Engineer: The target is a DUF2283 domain-containing protein from Actinomycetes.

Target sequence: MRVTFDAEDNVGYIHFVEEPMPDRSARRIVAEDERGSAVVLDFDGEGRLIGVELLSARRQLHPDLLGTADRVG

Starting antibody Fv, numbered sequentially along each chain: VH: QVQLQQSGTELMRPGASVKISCKAFGYTFTDFTINWMKQRPGQGLDWIGYIDPFFILTTNNRKFKGKATLTVDRSSSTAYMELSSLTSEDSAVYYCARGYYVDLSFDYWGQGTLVTVSA VL: DIVLTQSPTYLAVSLGQRATISCRASESIKGIHGNLLHWYQQKPGQPPKLLIYRASDLESGIPARFSGSGSRTDFTLTINPVETDDVATYYCQQSFLSKVTFGSGTKLEIK

Predicted starting complex, target first:
């Protein structure tokens, strides 16, 4: 499991598999928190969970987890 | 050949309900979302919402909550939109379009369904 | 809601010249999968047709004279050279957080 963080866009991603980023045909479920920030579940073509997108990462990730994230972007 | 075929023109009275169908051809129905758009004559596009036919989940634009109900029948690869309590404000062309889950770009659209609500 | 502001509302361009259409988002629409802005062409009596997705990716079957650019809040559709078949209304659309809005449209005419 690997965590990546784009500090400029404040976007985090939790990778459950070693696969590249999901392609255009991957499936998603979008959940919105009370403040309108999204947590997105990414699935492969068979409906198996492969990752989580955090679109307000500084607020949505525990600081300890964010602190270990690979910086991207 | 990917195609979305919508049901035909609806001439409706105020207060009635109408159910519009959108039948998908040429692709695996559960691989894409089905999105619905409203367009009044000479005007832009309003997104009504989408349905995820794989997980059977819907997302509606707040503007259309209580107005539009989205459903699917996976066995017939058909999506439906029901508009309730029709008024003249609901007179428009309604489109279905398939959308990629990842980015909600709409690469194939139905031909549109004209709904006219008489005064 | 994220507001998309298109400019200009009306655009007249000479045949063979460059047309440039701007779309500005009220907040960043860049996510993990890129800039979630798409461009459509619509002719009277027809559904919209996807031209560009994710700001700059050309949809299959669309001529290379259509191109898109921009990031985060500022986006541009370029048509170069403009041909007679390009007379239409053009819309930008965003899908950030799986909530969709459209720009108000730009009508392109040949002068």
């Amino acid at each position: 499991m690997r965590v990546t963080f784009d500090a400029e866009d404040n976007v985090g991603y939790i990778h459950f598999v070693e696969e590249p980023m999901p392609d255009r045909s991957a499936r998603r479920i979008v959940a919105e928190d009370e403040r309108g920030s999204a947590v997105v579940l990414d699935f492969d073509g068979e409906g198996r969970l492969i990752g989580v997108e955090l679109l307000s990462a500084r607020r949505q990730l525990h600081p300890d987890l964010l602190g270990t994230a690979d910086r991207v972007g | 050949q990917v195609q979305l075929q919508q049901s035909g023109t609806e001439l409706m009275r105020p207060g009635a309900s109408v159910k519009i169908s959108c039948k998908a051809f040429g692709y695996t129905f559960t691989d894409f979302t089905i999105n619905w758009m409203k367009q009044r004559p000479g005007q832009g596009l309003d997104w009504i919402g989408y349905i995820d036919p794989f997980f059977i989940l819907t997302t509606n634009n707040r503007k259309f909550k209580g107005k539009a109900t989205l459903t699917v029948d996976r066995s017939s690869s058909t999506a439906y939109m029901e508009l309730s309590s029709l008024t003249s404000e609901d007179s428009a062309v309604y489109y279905c379009a398939r959308g990629y889950y990842v980015d909600l770009s709409f690469d194939y659209w139905g031909q549109g369904t004209l709904v006219t609500v008489s005064a | 809601d994220i507001v998309l502001t298109q400019s200009p509302t009306y655009l007249a361009v000479s045949l063979g010249q460059r047309a440039t259409i701007s779309c500005r988002a009220s907040e960043s629409i860049k996510g993990i999968h890129g800039n979630l802005l798409h461009w459509y062409q619509q002719k009277p009596g027809q559904p919209p047709k996807l031209l560009i997705y994710r700001a700059s990716d050309l949809e299959s079957g669309i001529p290379a004279r259509f191109s898109g650019s921009g990031s985060r809040t500022d986006f541009t559709l370029t048509i170069n050279p403009v041909e007679t078949d390009d007379v239409a209304t053009y819309y930008c659309q965003q899908s950030f957080l799986s909530k969709v809005t459209f720009g108000s449209g730009t009508k392109l005419e040949i002068k």

Analyst: All structures and binding outcomes here are computed, not measured.

Engineer: The first variant is VH Phe54→Trp + VL Ile32→Tyr + VL Leu36→Phe. In CDR-H2, Phe54 rests against target Arg27 and Gly47. In CDR-L1, Ile32 meets target Val11, Tyr13, Met21 and Glu53, while Leu36 has no stable contact. Is predicted binding tighter or looser than at the start?

Analyst: Tighter, by prediction, so this becomes the incumbent. Trp54 keeps the same partners, Tyr32 trades target Met21 for a backbone hydrogen bond with Glu53, and Phe36 grazes target Arg28. VL His33 also gains a hydrogen bond to target Asp42. Larger rings may fill the interface better, though no single replacement can take the credit.

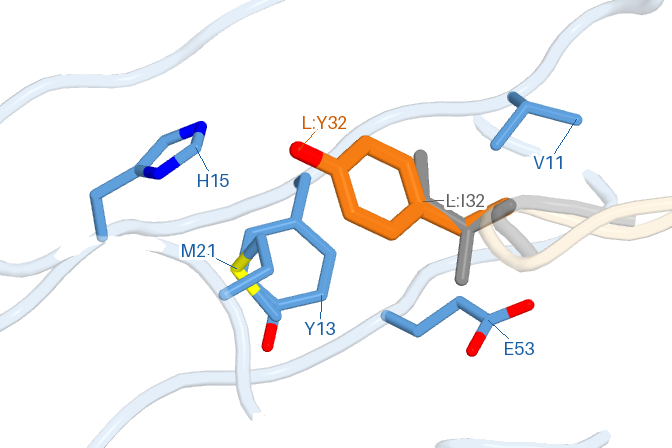
VL Ile32→Tyr near target Val11, Tyr13, Met21 and Glu53, with the old side chain gray, the new one orange and target residues blue. In every panel, a dashed line is a polar contact in that particular model; the text follows the consensus of the predictions, so the two can differ.

Engineer: VH Tyr100, in CDR-H3, lies against target Arg24. Is Tyr100→Leu a predicted upgrade?

Analyst: No, a downgrade. Leucine only brushes Arg24, and VH Phe55 and Leu57 lose target Phe43 and Ile29, respectively. A branched side chain may sit poorly here and unsettle other loops.

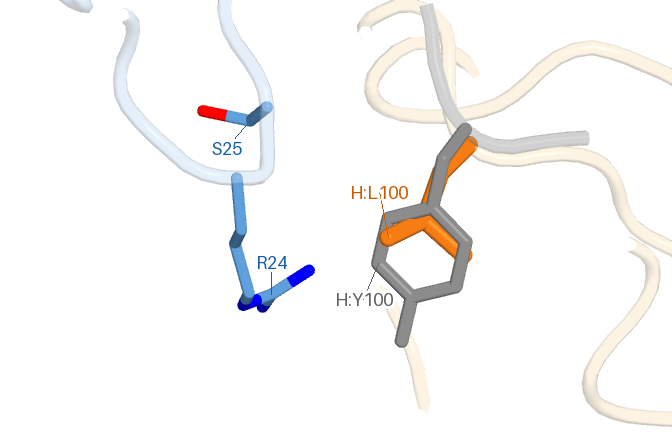
VH Tyr100→Leu beside target Arg24 and Ser25.

Engineer: VL Ser98, in CDR-L3, makes slight contact with target Val30. Gain, loss or no change from Ser98→Gly?

Analyst: A predicted gain, and it carries forward. Glycine also just skims Val30, but VL Leu97 now reaches target Ser37, and VL Tyr53 hydrogen-bonds to target Arg24. Glycine's backbone freedom may let the loop settle better.

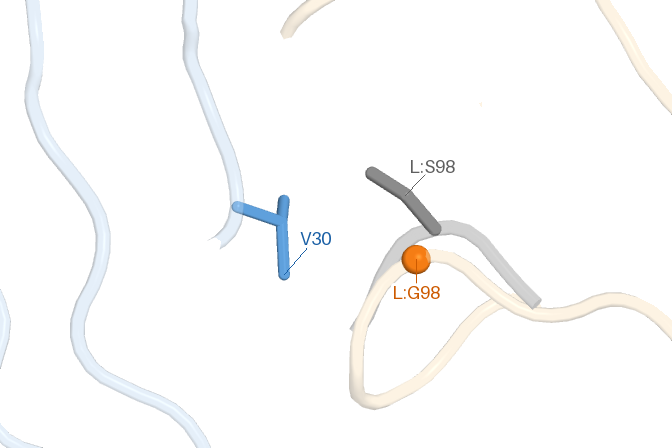
VL Ser98→Gly next to target Val30.

Engineer: VH Phe55, in CDR-H2, nestles against target Ile29 and Phe43. True or false: Phe55→Ile strengthens predicted binding.

Analyst: False; it weakens in the model. Isoleucine holds no lasting contact, and nearby VH Leu57 comes off target Ile29. The shorter side chain probably cannot reach this hydrophobic patch.

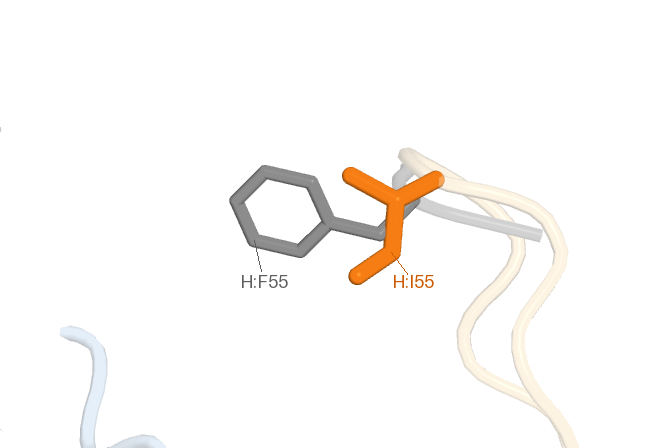
VH Phe55→Ile, with the old binder laid onto the new pose and no target residue close enough to draw.

Engineer: Take VH Phe55→Val + VL Tyr32→Glu. Phe55 covers that same patch, and Tyr32 now touches target Tyr13, Met21 and Glu53. Would ordering this give me a better binder?

Analyst: No, an equivalent one by prediction, so the incumbent stays. Val55 leaves the patch, and Glu32 retains only target Tyr13. Meanwhile, VH Val102 forms a backbone-to-backbone hydrogen bond with target Ala26, and VL His33 bonds to target Tyr13. These might offset the losses, so losing the Phe55 ring need not always carry a net cost.

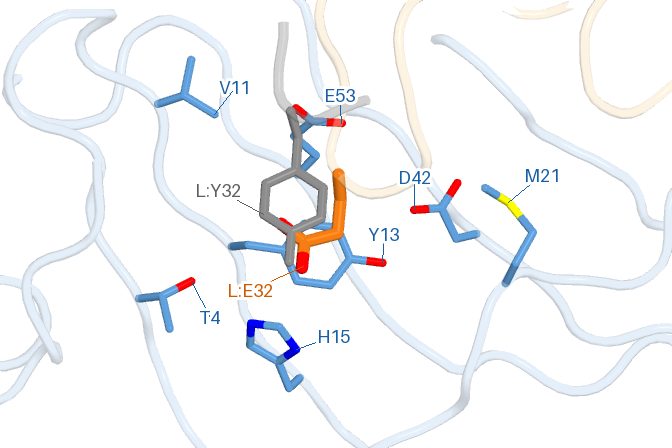
VL Tyr32→Glu among target Tyr13, Met21 and Glu53.

Engineer: Next is VH Thr30→Glu + VH Trp54→Gln + VL Glu59→Gln. Thr30, in CDR-H1, has a backbone hydrogen bond with target Arg27, and Trp54 lies against that arginine. Glu59, in CDR-L2, forms a salt bridge with target Arg24. Is it predicted to be tighter or looser than the incumbent?

Analyst: Looser, in the model. Glu30 has no stable partner, and the glutamines make hydrogen bonds in place of ring packing and a charge pair. The salt bridge to target Arg27 passes from VH Asp31 to VH Asp52, and VH Phe55 leaves its hydrophobic patch. Neutral amides may hold these arginines less well, but the replacements cannot be judged separately.

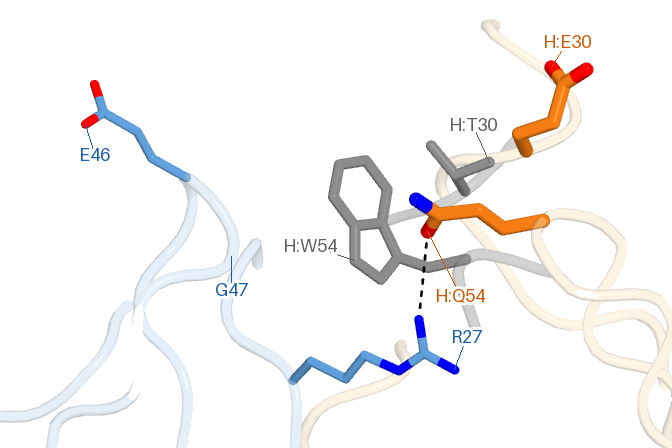
VH Trp54→Gln and VH Thr30→Glu near target Arg27, Glu46 and Gly47.

Engineer: Back to VL Tyr32, against target Tyr13, Met21 and Glu53. Is Tyr32→Arg an upgrade?

Analyst: No, a predicted downgrade. Arginine keeps Tyr13 and Glu53, with a backbone hydrogen bond to the latter, but forms no salt bridge and loses Met21. VL His33 also loses its bond to target Asp42. An acid nearby evidently does not guarantee a charge pair, and the extra positive charge may disturb the loop.

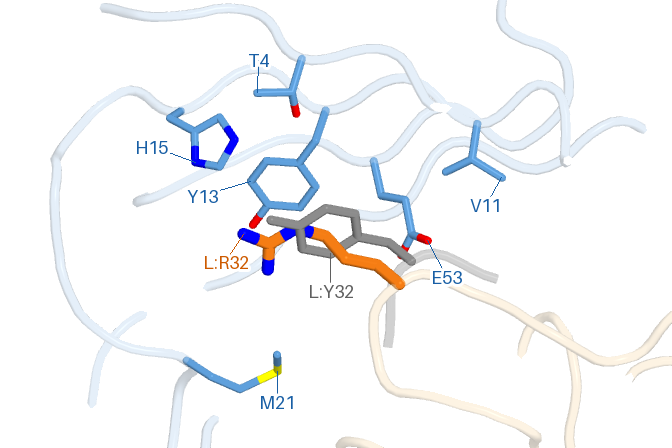
VL Tyr32→Arg near target Tyr13, Met21 and Glu53.

Engineer: Gain, loss or no change from VH Tyr100→Phe, where the tyrosine leans on target Arg24?

Analyst: No predicted change, and tyrosine stays. Phenylalanine meets Arg24 just as tyrosine does, suggesting that the hydroxyl adds little.

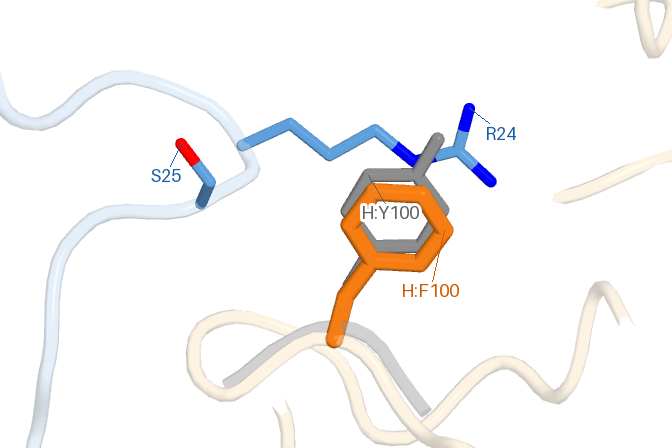
VH Tyr100→Phe alongside target Arg24 and Ser25.

Engineer: True or false: VH Tyr100→Arg, at that same contact with target Arg24, strengthens computed binding.

Analyst: False; predicted binding is essentially unchanged. Arg100 has no consistent target contact, and VH Val102 and VL Tyr53 both let go of Arg24. A ring is therefore not essential here, and the contacts do not explain why arginine is tolerated when leucine is not.

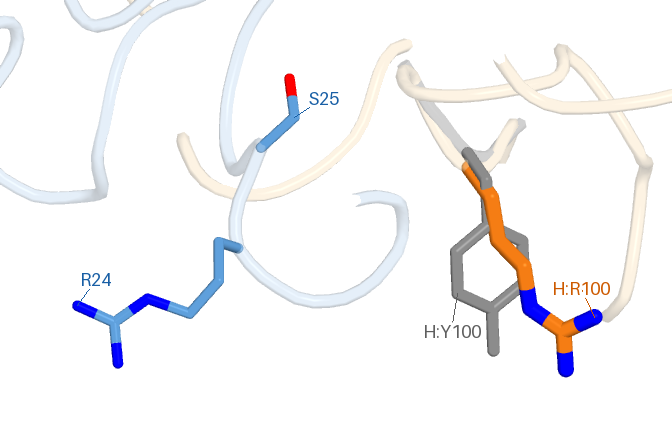
VH Tyr100→Arg near target Arg24 and Ser25.

Engineer: Consider VL Tyr32→Arg + VL His33→Tyr. Tyr32 meets target Tyr13, Met21 and Glu53, while His33 touches target Met21 and hydrogen-bonds to Asp42. Would this be a better binder to order?

Analyst: No, it is predicted to be worse. Tyr33 keeps the Asp42 bond and spreads onto target Pro22 and Arg28, but Arg32 again loses Met21, and VL Lys30 stops packing against target Asp9. Since Arg32 is unfavorable alone, it may be the liability here too; the broader contact of Tyr33 does not rescue it.

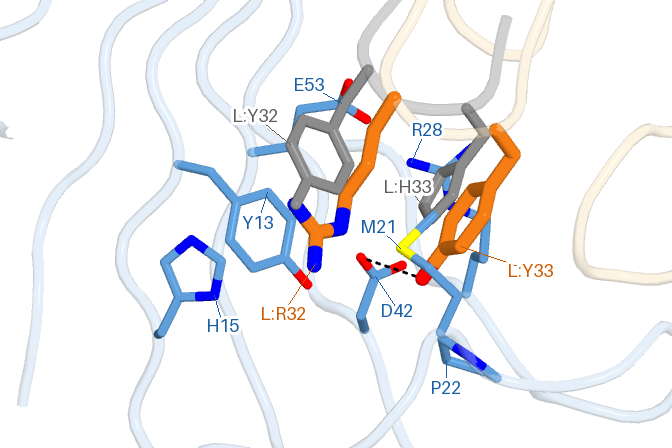
VL Tyr32→Arg and VL His33→Tyr among target Tyr13, Met21, Pro22, Arg28, Asp42 and Glu53.

Engineer: Now VL Gly31→Leu + VL Gly98→Ala. Gly31, in CDR-L1, grazes target Val11 and Leu55, and Gly98 skims target Val30. Is this variant expected to bind more tightly or more loosely?

Analyst: More loosely, by prediction. Leu31 presses against target Glu53 and Leu55, while Ala98 still hardly meets Val30. Across the interface, VH Thr30, Asp31 and Trp54 all lose target Arg27, although VH Asp52 picks it up. Added bulk at either glycine may shift the whole Fv.

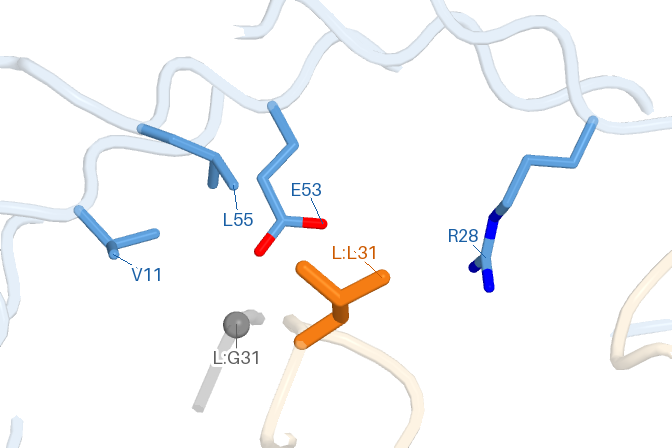
VL Gly31→Leu near target Val11, Arg28, Glu53 and Leu55.

Engineer: VH Tyr100 rests on target Arg24, and VL Phe96, in CDR-L3, on target Leu55. Is VH Tyr100→Phe + VL Phe96→Tyr an upgrade?

Analyst: No, the model makes it a sideways move, so neither is kept. Both rings retain their partners. Phe100 is neutral alone, so the added hydroxyl at VL position 96 probably matters little too.

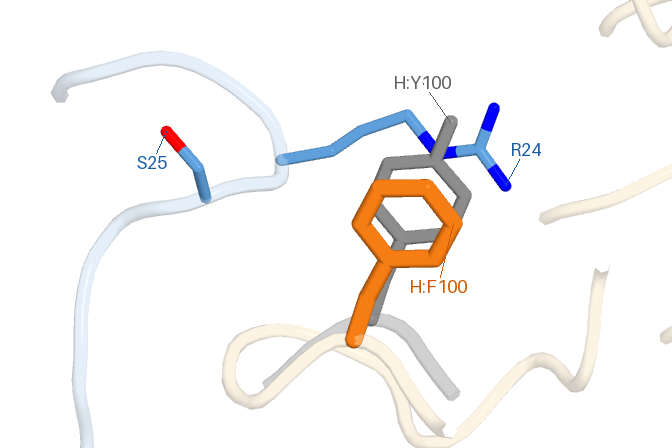
VH Tyr100→Phe beside target Arg24 and Ser25.

Engineer: VL Arg54, in CDR-L2, sits close to target Arg24, positive against positive. Gain, loss or no change from Arg54→Tyr?

Analyst: A predicted loss. Tyrosine removes the like-charge pairing but finds no stable contact. VH Asp103 gains a salt bridge to target Arg24, while VL Tyr53 loses its hydrogen bond there. Arg54 may help position its neighbor, so an apparent repulsion is not automatically worth removing.

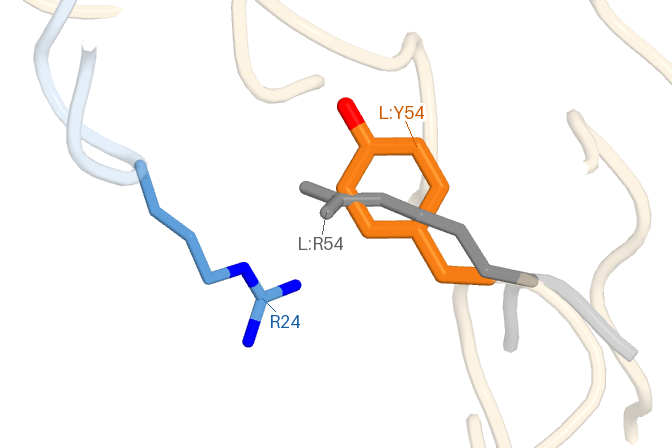
VL Arg54→Tyr near target Arg24.

Engineer: VH Asp103, in CDR-H3, lightly touches target Arg24 and Arg28, and VL Gly31 lightly touches target Val11 and Leu55. True or false: VH Asp103→Ile + VL Gly31→Ile strengthens modelled binding.

Analyst: False; predicted binding is far weaker. The complex has no reliable modelled arrangement, so new contacts cannot be read. Removing an acid beside arginines could hurt, as could crowding a glycine site with a branched side chain, but either explanation is conjecture.

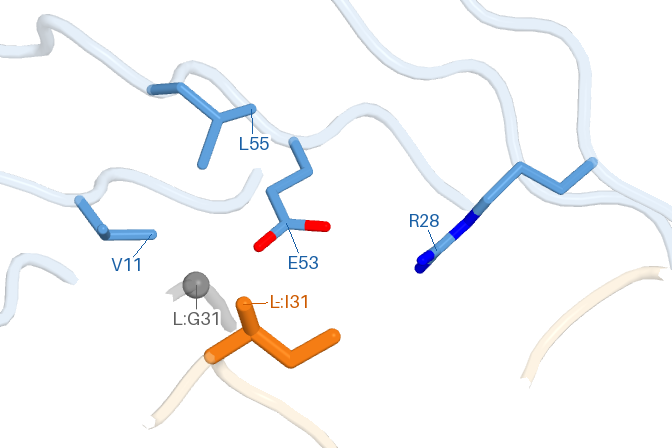
VL Gly31→Ile with target Val11, Arg28, Glu53 and Leu55.

Engineer: VH Ile56, in CDR-H2, has no regular target contact, and VL Phe96 lies against target Leu55. Would ordering VH Ile56→Leu + VL Phe96→Ile give me a better binder?

Analyst: Yes, a better one by prediction, and both replacements join the incumbent. Leu56 remains off the target and Ile96 keeps target Leu55, while VL Leu97 actually loses target Ala38 and Leu55. The contacts do not account for the gain, and neither replacement is tested alone.

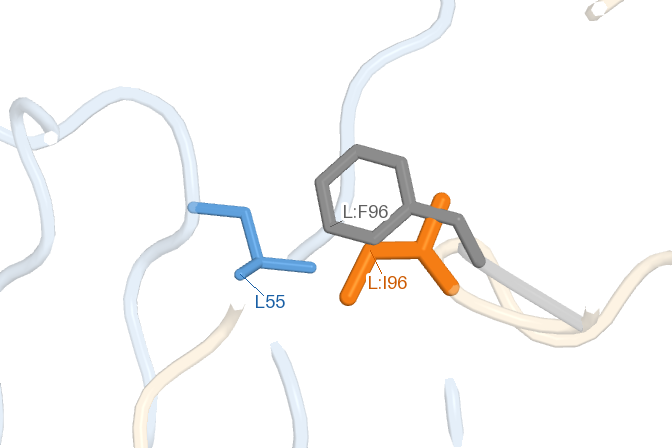
VL Phe96→Ile against target Leu55.

Engineer: VL Lys30, in CDR-L1, packs against target Asp9 and forms a salt bridge with it. VL Leu97, in CDR-L3, touches target Ser37. Is computed binding tighter or looser with Lys30→Arg + Leu97→Tyr?

Analyst: Looser, the prediction says. Arg30 bridges to target Asp6 as well as Asp9 but loses the packing, and Tyr97 exchanges target Ser37 for Ala38 and Leu55. The bulkier residues may fit less well despite their added contacts, though which is responsible is unclear.

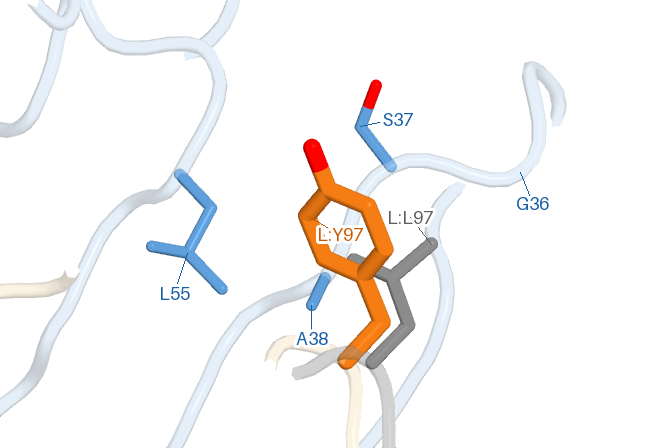
VL Leu97→Tyr near target Gly36, Ser37, Ala38 and Leu55.

Engineer: Which design is best overall?

Analyst: The one carrying VH Phe54→Trp + VH Ile56→Leu + VL Ile32→Tyr + VL Leu36→Phe + VL Phe96→Ile + VL Ser98→Gly. Its predicted binding is far better than the start's, with moderate confidence in the modelled interface.

Final sequences: VH: QVQLQQSGTELMRPGASVKISCKAFGYTFTDFTINWMKQRPGQGLDWIGYIDPWFLLTTNNRKFKGKATLTVDRSSSTAYMELSSLTSEDSAVYYCARGYYVDLSFDYWGQGTLVTVSA VL: DIVLTQSPTYLAVSLGQRATISCRASESIKGYHGNFLHWYQQKPGQPPKLLIYRASDLESGIPARFSGSGSRTDFTLTINPVETDDVATYYCQQSILGKVTFGSGTKLEIK

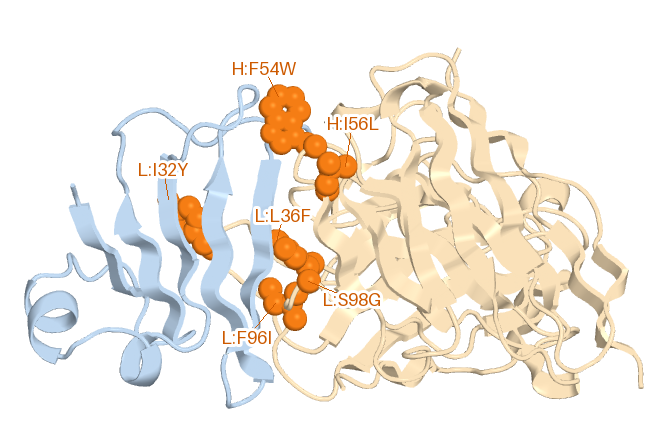
The whole final complex, with the target pale blue, the binder pale orange and side chains that differ from the start as orange spheres.

Engineer: What does this target want from a binder?

Analyst: The predictions favor rings and acids around its exposed arginines. Target Arg27 takes VH Trp54, Tyr101 and Asp31. Target Arg24 takes VL Tyr53 and Glu59, along with VH Ser105 and Tyr100, where phenylalanine or arginine does about as well. Target Arg28 meets VL Phe36 and the backbone of VH Val102.

The target's acids pair with basic or hydrogen-bonding side chains: Glu8 and Asp9 with VL framework Arg72, Asp9 with VL Lys30, Glu32 with VL Lys99, and Asp42 with VL His33. Hydrophobic packing supplies much of the rest, with VH Phe55 and Leu57 at the target's Ile29 and Phe43 patch, VL Tyr32 on target Tyr13, and VL Ile96 on target Leu55.

The predictions also favor glycine at VL 98 and, on evidence from combined replacements only, keeping VL Gly31 and VH Asp103. They argue against VH Leu100, VH Ile55, VL Arg32 and VL Tyr54, and against assuming that more contacts mean tighter predicted binding.